# An antibody Fv against a DUF2829 protein

Let us begin with a tryptophan. It lay in a loop of our target, a DUF2829 domain-containing protein from Bacillota, at a site that mixed hydrophobic and charged side chains.

The target sequence: MNIIEAIKKALQENKAITNPDDLEGGLAFLPTNSDCFGIVLMPTEPILDRKDGISTEVWQAPGRFWNPRAADLLREDWELV

The starting Fv: VH: EVKLLESGPGLVQPSQTLSLTCTVSGFSLTKYAVSWVRQPPGKGLEWIAAIFKKGGTNYNSALKSRLSINRDTSKSQVFLKMNSLQTEDTAIYFCTRVYIKWAIDYWGPGTMVTVSS VL: DIQMTQSPPSLSASLGDKVTITCQASQDIFILLAWYQQKPGKAPRQLIRYAELTNLGTPSRFSGSGSGRDFSFSISNVASEDIASYYCLQLYSLNTFGAGTKLEIK

This is the structural model for those sequences.
Amino acid sequence: MNIIEAIKKALQENKAITNPDDLEGGLAFLPTNSDCFGIVLMPTEPILDRKDGISTEVWQAPGRFWNPRAADLLREDWELV
Amino acid sequence: EVKLLESGPGLVQPSQTLSLTCTVSGFSLTKYAVSWVRQPPGKGLEWIAAIFKKGGTNYNSALKSRLSINRDTSKSQVFLKMNSLQTEDTAIYFCTRVYIKWAIDYWGPGTMVTVSS
Amino acid sequence: DIQMTQSPPSLSASLGDKVTITCQASQDIFILLAWYQQKPGKAPRQLIRYAELTNLGTPSRFSGSGSGRDFSFSISNVASEDIASYYCLQLYSLNTFGAGTKLEIK
């Protein structure tokens, strides 16, 4: 999907969008119409936190105001996640 | 179609061990986390434990010493064990699917567990 | 850990009213809060995620707002099928439910 199609579908389904490169990097983008948040950067995978030989999964905080490059807007391989 | 279905013993005695099974379909345990939530009769919801897509686990801190969560990804099953049962552990136990960042998007119907002599 | 203070514990409304339920977090949780509806004898279902995003099939009369520590959930034009308990759930670190709000229709 192009980015416009992906955003429209994500808003309708309450999902995030990603592409193969950003998904491999553990990142998705949650569309909002919020002036306070913009498009939100969401981690798609937790990281392992190792403490005293015990592993737990920890999620990093989301980011605000995704700042896309022109190439991001022009890709046609956007998908929902 | 996403489905989760709990199964368990129904009635157990104090001091015994609870064993619950959640059988899932419509998604892979390697792609979504699964959690357990309980609800005592007439009371609110309490999150208990989760097992994440890479096999890591987290537990409710007040219950952690009595809990164990495991899975068999090839059978699409998640298992919850709770030791040293007390009457306060009487509740409906729900199995849930977790979407990105702890958001529970699907619930099983729940299974009632009664802890009584 | 994160405490969620949900108010009020119960509400009585007439058909067509607007009702508002609030949740306050003990720390800043950004937009990481969801709202759930549980009808008697049923499993909960998610109505809203990430403070304001409505799920597919959620009637438009349900809305959510807020960020940081203070969150609101509103039902405009309350209908008889809205008789349920409503819970907030913080999504920031582990999961903590609010204590719930029972909605009744007069």
């Amino acid at each position: 999907m192009n980015i416009i199609e992906a955003i429209k579908k994500a808003l309708q389904e309450n999902k995030a969008i990603t592409n193969p490169d950003d998904l491999e990097g553990g990142l998705a983008f949650l569309p909002t119409n919020s002036d306070c948040f913009g498009i939100v950067l969401m981690p798609t995978e937790p990281i392992l936190d190792r403490k005293d030989g015990i592993s737990t999964e920890v999620w990093q905080a989301p980011g605000r105001f995704w700042n896309p490059r022109a190439a991001d807007l022009l890709r046609e391989d956007w998908e929902l996640v | 179609e996403v489905k989760l279905l709990e199964s368990g013993p129904g009635l157990v005695q104090p001091s015994q061990t609870l064993s619950l099974t959640c059988t899932v379909s419509g998604f892979s345990l390697t792609k979504y986390a699964v959690s357990w939530v309980r609800q005592p009769p007439g009371k609110g919801l309490e999150w208990i434990a989760a097992i994440f897509k890479k096999g890591g686990t987290n537990y409710n801190s007040a219950l952690k010493s009595r809990l164990s969560i495991n899975r068999d990804t090839s059978k699409s099953q998640v298992f919850l064990k709770m030791n040293s049962l007390q009457t306060e552990d009487t509740a409906i136990y729900f199995c849930t699917r977790v979407y990105i960042k702890w958001a529970i998007d699907y619930w099983g119907p729940g299974t009632m567990v009664t802890v009584s002599s | 850990d994160i405490q969620m203070t949900q108010s009020p514990p119960s509400l009585s409304a007439s058909l067509g009213d607007k009702v508002t339920i609030t949740c306050q977090a003990s720390q800043d949780i950004f937009i990481l809060l969801a709202w759930y509806q549980q009808k008697p004898g049923k499993a909960p279902r998610q109505l809203i995620r990430y403070a304001e995003l409505t799920n597919l099939g959620t009637p438009s009369r349900f809305s959510g707002s807020g960020s940081g520590r203070d969150f609101s959930f509103s039902i405009s034009n309350v209908a008889s099928e809205d008789i349920a308990s409503y819970y907030c759930l913080q999504l920031y670190s582990l999961n903590t439910f609010g204590a719930g709000t029972k909605l009744e229709i007069k």

Every structure here was computed, and every binding outcome was judged from those models rather than measured. Numbering ran sequentially along each chain, without an antibody scheme. I mark binder residues VH or VL; unmarked residues are the target's. Each variant was made from the best design so far, the incumbent.

## 1. VL 49

We started with lysine in place of VL Arg49, in the framework of a design with no reliable pose. After this mutation, predicted affinity stayed about level, and the start remained the incumbent. The pose was still unresolved.

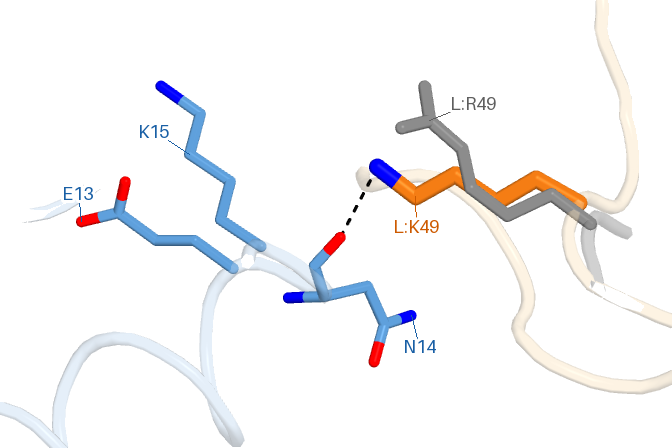
Lysine (orange) in place of VL Arg49 (gray), with target Glu13, Asn14 and Lys15 (blue). Dashes in these pictures mark polar contacts in a single prediction; the text goes by what most predictions agree on, which may be fewer bonds.

## 2. VL 53

Next came arginine in place of VL Leu53, in CDR-L2, whose contacts were unknown. The models flagged a possible affinity gain, and this became the incumbent. The arginine lay against Asn14 and hydrogen-bonded to the Pro31 backbone, so its long, polar side chain probably helped anchor a pose.

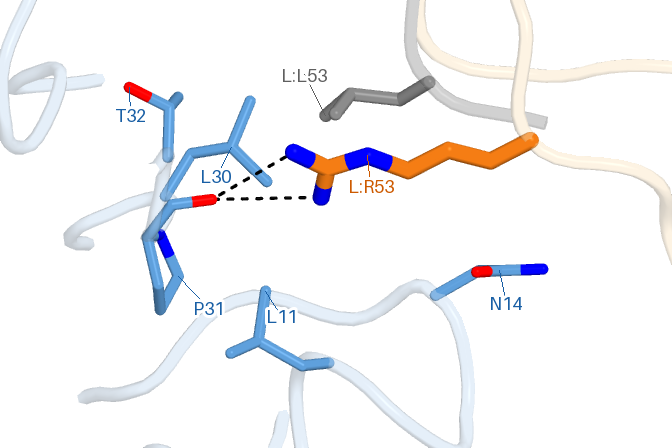
Arginine in place of VL Leu53, with target Asn14 and Pro31.

## 3. VH 52

This variant put valine in place of VH Phe52, a CDR-H2 residue resting on Pro46 and Trp59. It appeared to impair predicted binding and was dropped. Valine only grazed Pro46 and Glu57, presumably too short to reach the tryptophan.

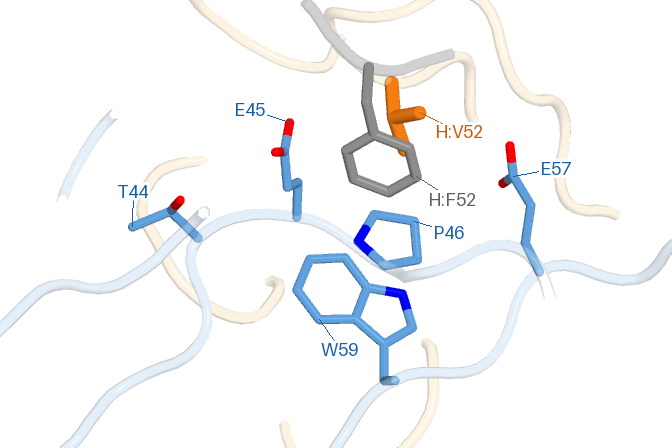
Valine in place of VH Phe52, with target Pro46, Glu57 and Trp59.

## 4. VH 101

In CDR-H3, leucine went in place of VH Lys101, which touched Pro43 and Trp59. After this mutation, the binder showed a predicted gain in affinity and became the incumbent. Leucine kept both neighbours and added Met42; that greasy patch likely suited an uncharged side chain.

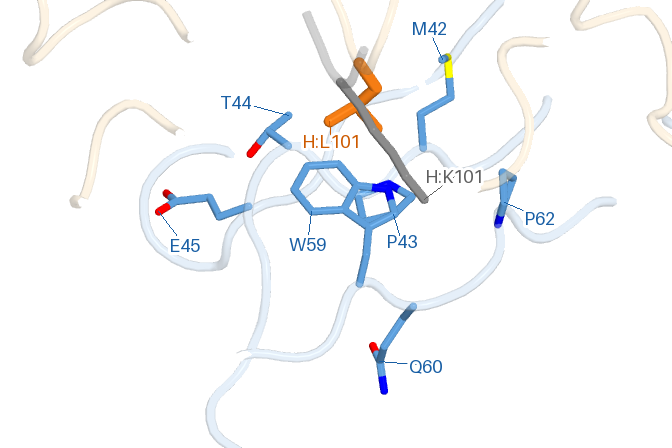
Leucine in place of VH Lys101, with target Met42, Pro43 and Trp59.

## 5. VH 53 and 99, VL 55

Here we had aspartate in place of VH Lys53, which touched Glu45; proline in place of VH Tyr99, which touched Lys15 and Val81; and alanine in place of VL Asn55, which brushed Asn14. The models flagged a possible large affinity loss, and the incumbent stood. No reliable pose remained. Repulsion from Glu45 or a proline-distorted loop could have contributed, but neither was isolated.

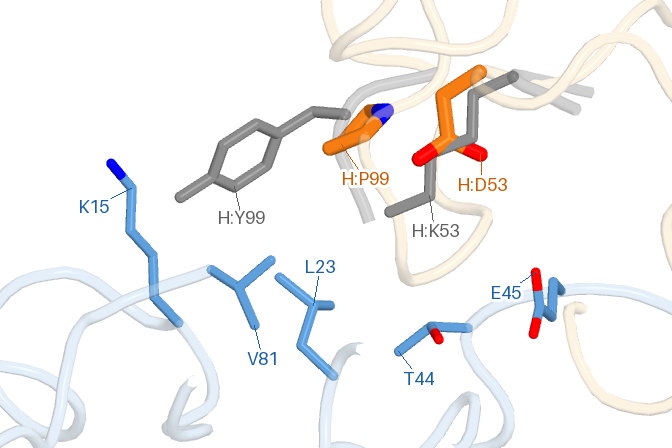
Proline in place of VH Tyr99 and aspartate in place of VH Lys53, with target Lys15, Glu45 and Val81.

## 6. VH 56, VL 30 and 49

Tyrosine went in place of VH Gly56, which skimmed Pro46 and Glu57; isoleucine in place of VL Phe30, which covered Phe37, Val40 and Pro62 through Arg64; and lysine in place of VL Arg49, which bonded to the Asn14 backbone. The set appeared to leave predicted binding about unchanged and was not kept. Tyrosine met Pro46, Leu48 and Glu57, and both VL replacements preserved their contacts. Losses in CDR-H3 may have offset the added packing.

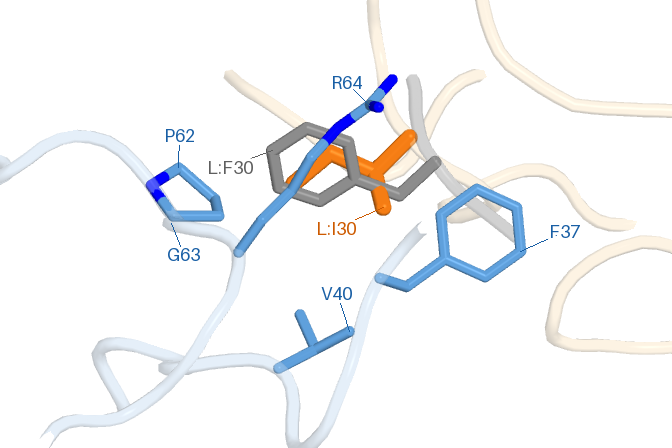
Isoleucine in place of VL Phe30, with target Phe37, Val40 and Pro62.

## 7. VH 101

Then came tyrosine in place of VH Leu101, which sat against Met42, Pro43 and Trp59. After this mutation, predicted affinity fell, so leucine stayed. Tyrosine added Pro62 and a hydrogen bond to the Gln60 backbone, but the pose shifted, and VH Phe52 left Pro46 and Trp59. The bulkier ring apparently cost packing elsewhere.

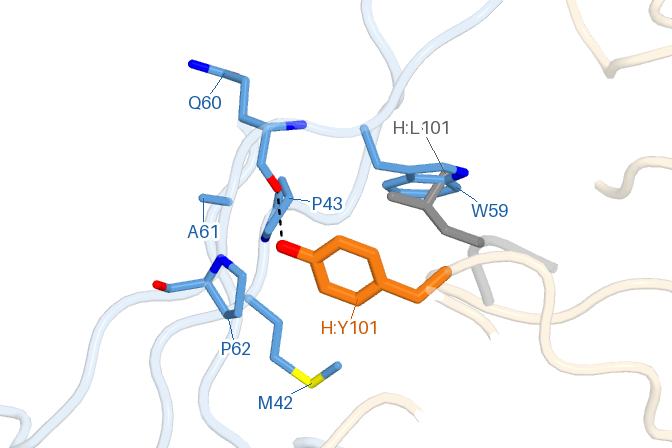
Tyrosine in place of VH Leu101, the old binder overlaid on the new pose, with target Met42, Trp59 and Gln60.

## 8. VH 103, VL 30 and 50

This variant carried aspartate in place of VH Ala103, which had no lasting contact; isoleucine again in place of VL Phe30, on the Phe37 patch; and phenylalanine in place of VL Tyr50, which touched Asn14, Leu30 and Met42. The models flagged a possible affinity gain, and all three were carried forward. VL Phe50 kept only Leu30 and Met42, VL Ile30 held most of its patch, and the aspartate stayed clear. Shedding a hydroxyl beside hydrophobic residues may have helped, though the credit belonged to the set.

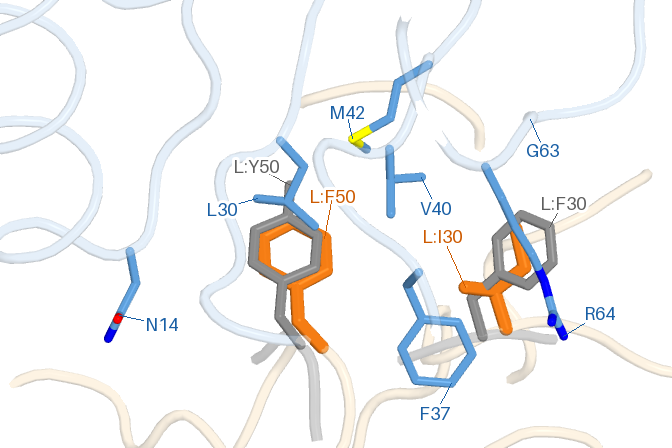
Isoleucine in place of VL Phe30 and phenylalanine in place of VL Tyr50, with target Leu30, Phe37 and Met42.

## 9. VH 58, VL 30 and 53

Leucine went in place of both VH Asn58, which hydrogen-bonded to Trp59, and VL Ile30, on the Phe37 patch, with histidine in place of VL Arg53, which held Asn14 and Pro31. Together they appeared to weaken predicted binding and were dropped. VH Leu58 merely brushed Trp59, VL Leu30 kept only Phe37, and histidine bonded to Asn14 but missed Pro31. The lost hydrogen bonds were plausible causes.

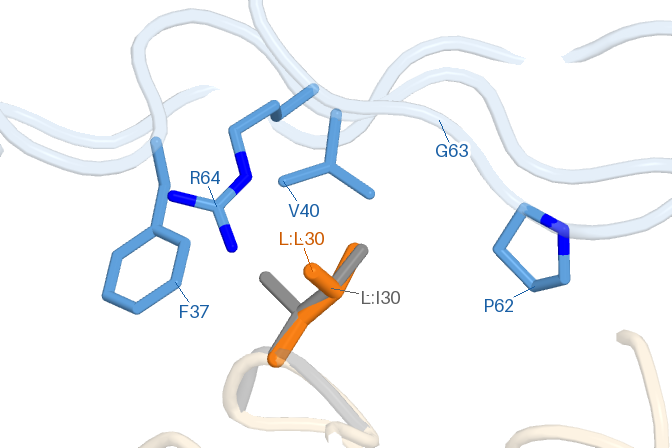
Leucine in place of VL Ile30, with target Phe37, Val40 and Pro62.

## 10. VH 57, VL 30 and 31

Next we had valine in place of VH Thr57, whose backbone bonded to Glu57, with valine in place of VL Ile30 and proline in place of VL Ile31, both neighbours of Phe37. After these mutations, computed affinity declined, and the incumbent stood. The backbone bond survived, and both VL residues touched Phe37 alone. Proline may have strained CDR-L1, but the contacts did not settle it.

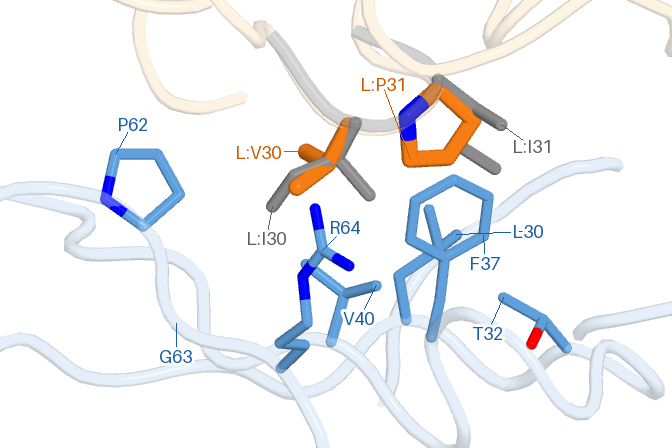
Valine in place of VL Ile30 and proline in place of VL Ile31, with target Phe37 and Val40.

## 11. VL 32

Alanine went in place of VL Leu32, which leaned on Pro62. The models flagged a possible steep affinity loss, so leucine stayed. Alanine made no lasting contact, and VL Ile30 lost Val40. The shorter side chain probably left a hole in the packing.

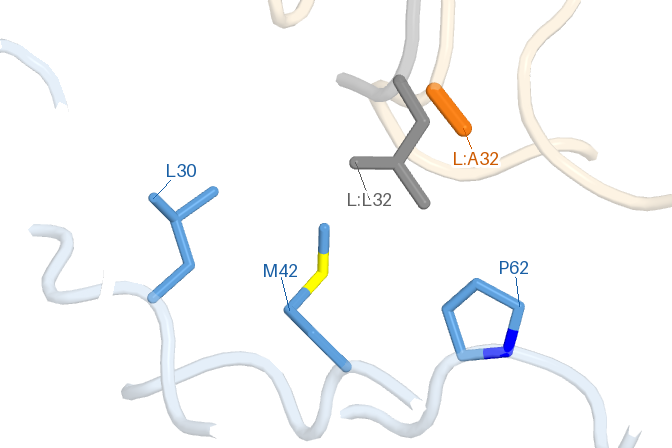
Alanine in place of VL Leu32, with target Leu30, Met42 and Pro62.

## 12. VH 52, 56 and 99

This variant combined glutamine in place of VH Phe52, on Pro46 and Trp59; tyrosine in place of VH Gly56, which grazed Glu57; and phenylalanine in place of VH Tyr99, which hydrogen-bonded to the Ala16 and Val81 backbones. It appeared to impair modelled binding and was discarded. Tyrosine met Pro46 and Glu57, but glutamine lost Pro46, and phenylalanine, lacking a hydroxyl, lost both bonds. Either loss could have mattered.

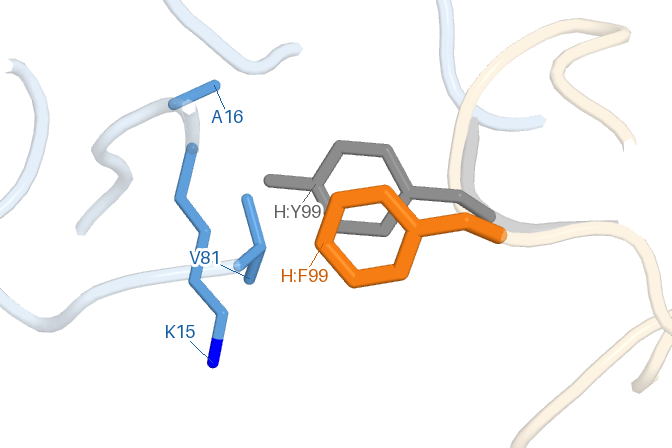
Phenylalanine in place of VH Tyr99, with target Lys15, Ala16 and Val81.

## 13. VL 30

Threonine went in place of VL Ile30, which touched Phe37, Val40, Pro62 and Arg64. After this mutation, predicted affinity roughly matched the incumbent's, and isoleucine stayed. Threonine kept only Phe37, suggesting that the same shrinkage with leucine or valine had not explained those earlier setbacks.

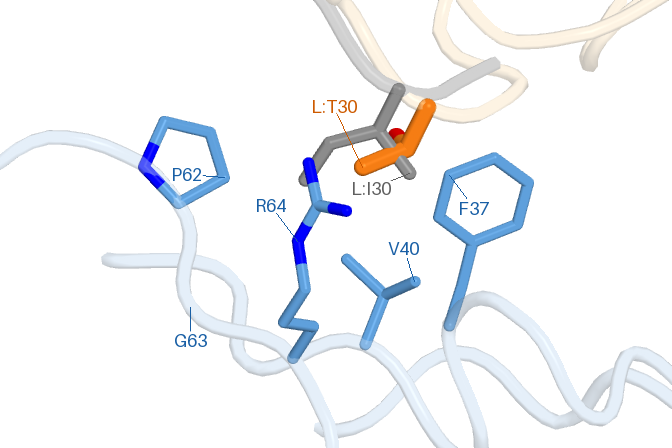
Threonine in place of VL Ile30, with target Phe37, Val40 and Arg64.

## 14. VH 56, 58 and 98

Here came tyrosine in place of VH Gly56, which grazed Glu57; arginine in place of VH Asn58, which bonded to Trp59; and alanine in place of VH Val98, which had no lasting contact. The models flagged a possible affinity gain, making this the incumbent. Tyrosine spread across Pro46, Leu48, Glu57 and Trp59, while arginine lay against Trp59. Covering the tryptophan may have helped, but this tyrosine had appeared twice without a gain, so it could not take sole credit.

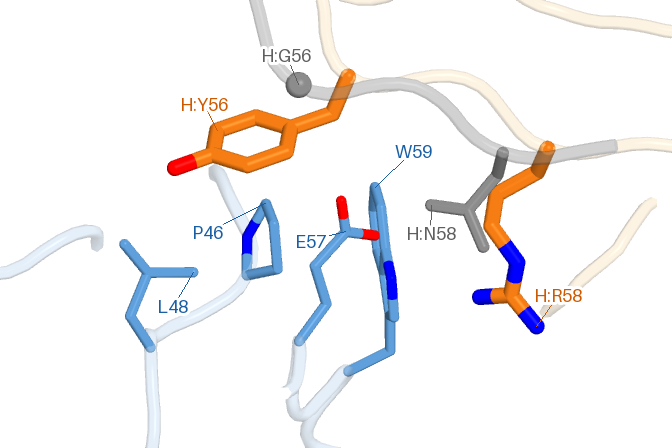
Tyrosine in place of VH Gly56 and arginine in place of VH Asn58, with target Pro46, Leu48 and Trp59.

## 15. VH 57, VL 30 and 50

Lysine went in place of VH Thr57, which brushed Glu57 and Trp59; aspartate in place of VL Ile30, on the Phe37 patch; and tyrosine in place of VL Phe50, on Leu30 and Met42. These appeared to impair predicted binding severely and were dropped. No reliable pose emerged. Burying a charge beside Phe37 was one possible cause.

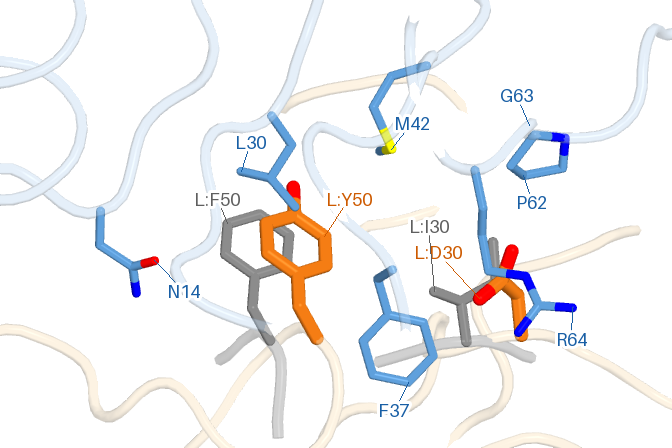
Aspartate in place of VL Ile30 and tyrosine in place of VL Phe50, with target Leu30, Phe37 and Met42.

## 16. VH 99, VL 28 and 92

Then we had aspartate in place of VH Tyr99, which held Lys15, Ala16 and Val81; alanine in place of VL Asp28, salt-bridged to Arg64; and glutamate in place of VL Tyr92, on Ala61 and Pro62. After these mutations, predicted affinity fell sharply, and the incumbent stood. Aspartate and alanine lost contact, while glutamate kept Pro62 and made a backbone hydrogen bond to Trp59. Several anchors had probably gone at once.

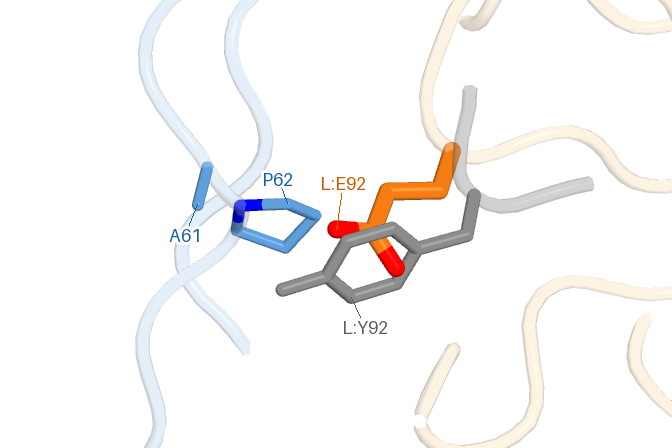
Glutamate in place of VL Tyr92, with target Ala61 and Pro62.

## 17. VH 52

Tyrosine went in place of VH Phe52, which rested on Trp59. The models flagged a possible large affinity loss, so phenylalanine stayed. Tyrosine still met Trp59, and the contacts offered no explanation. Perhaps its hydroxyl was buried without a partner.

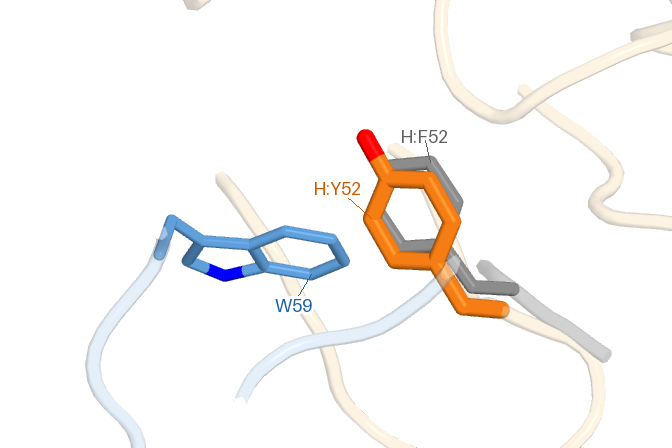
Tyrosine in place of VH Phe52, with target Trp59.

## What the target wanted

Variant 14 was the overall best, with a confidently modelled interface and far better predicted binding than the start.

Its sequence: VH: EVKLLESGPGLVQPSQTLSLTCTVSGFSLTKYAVSWVRQPPGKGLEWIAAIFKKGYTRYNSALKSRLSINRDTSKSQVFLKMNSLQTEDTAIYFCTRAYILWDIDYWGPGTMVTVSS VL: DIQMTQSPPSLSASLGDKVTITCQASQDIIILLAWYQQKPGKAPRQLIRFAERTNLGTPSRFSGSGSGRDFSFSISNVASEDIASYYCLQLYSLNTFGAGTKLEIK

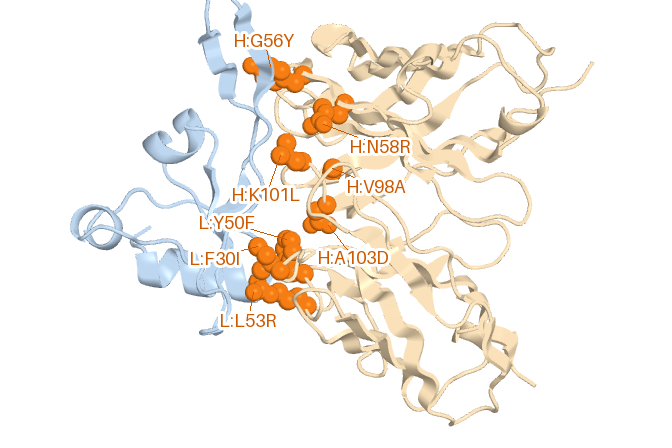
The final complex, target pale blue and binder pale orange, with side chains changed from the start as orange spheres.

Around Trp59, the predictions favored phenylalanine at VH 52 and leucine at VH 101, with tyrosine at VH 56 and arginine at VH 58 supported as part of a set. On the neighbouring hydrophobic surface they favored leucine at VL 32 and, less certainly, phenylalanine at VL 50, while VL 30 accepted isoleucine or threonine.

For polar anchors, they favored arginine at VL 53 and, tentatively, tyrosine at VH 99, both bonding to the target's backbone. Salt bridges from VH Lys54 to Glu45 and VL Asp28 to Arg64 were present but never tested alone.

The predictions argued against shrinking VL 32, putting tyrosine at VH 101, or putting valine or even tyrosine at VH 52. Prolines and new acidic residues at contact positions also fared poorly, though they were only tried alongside other mutations.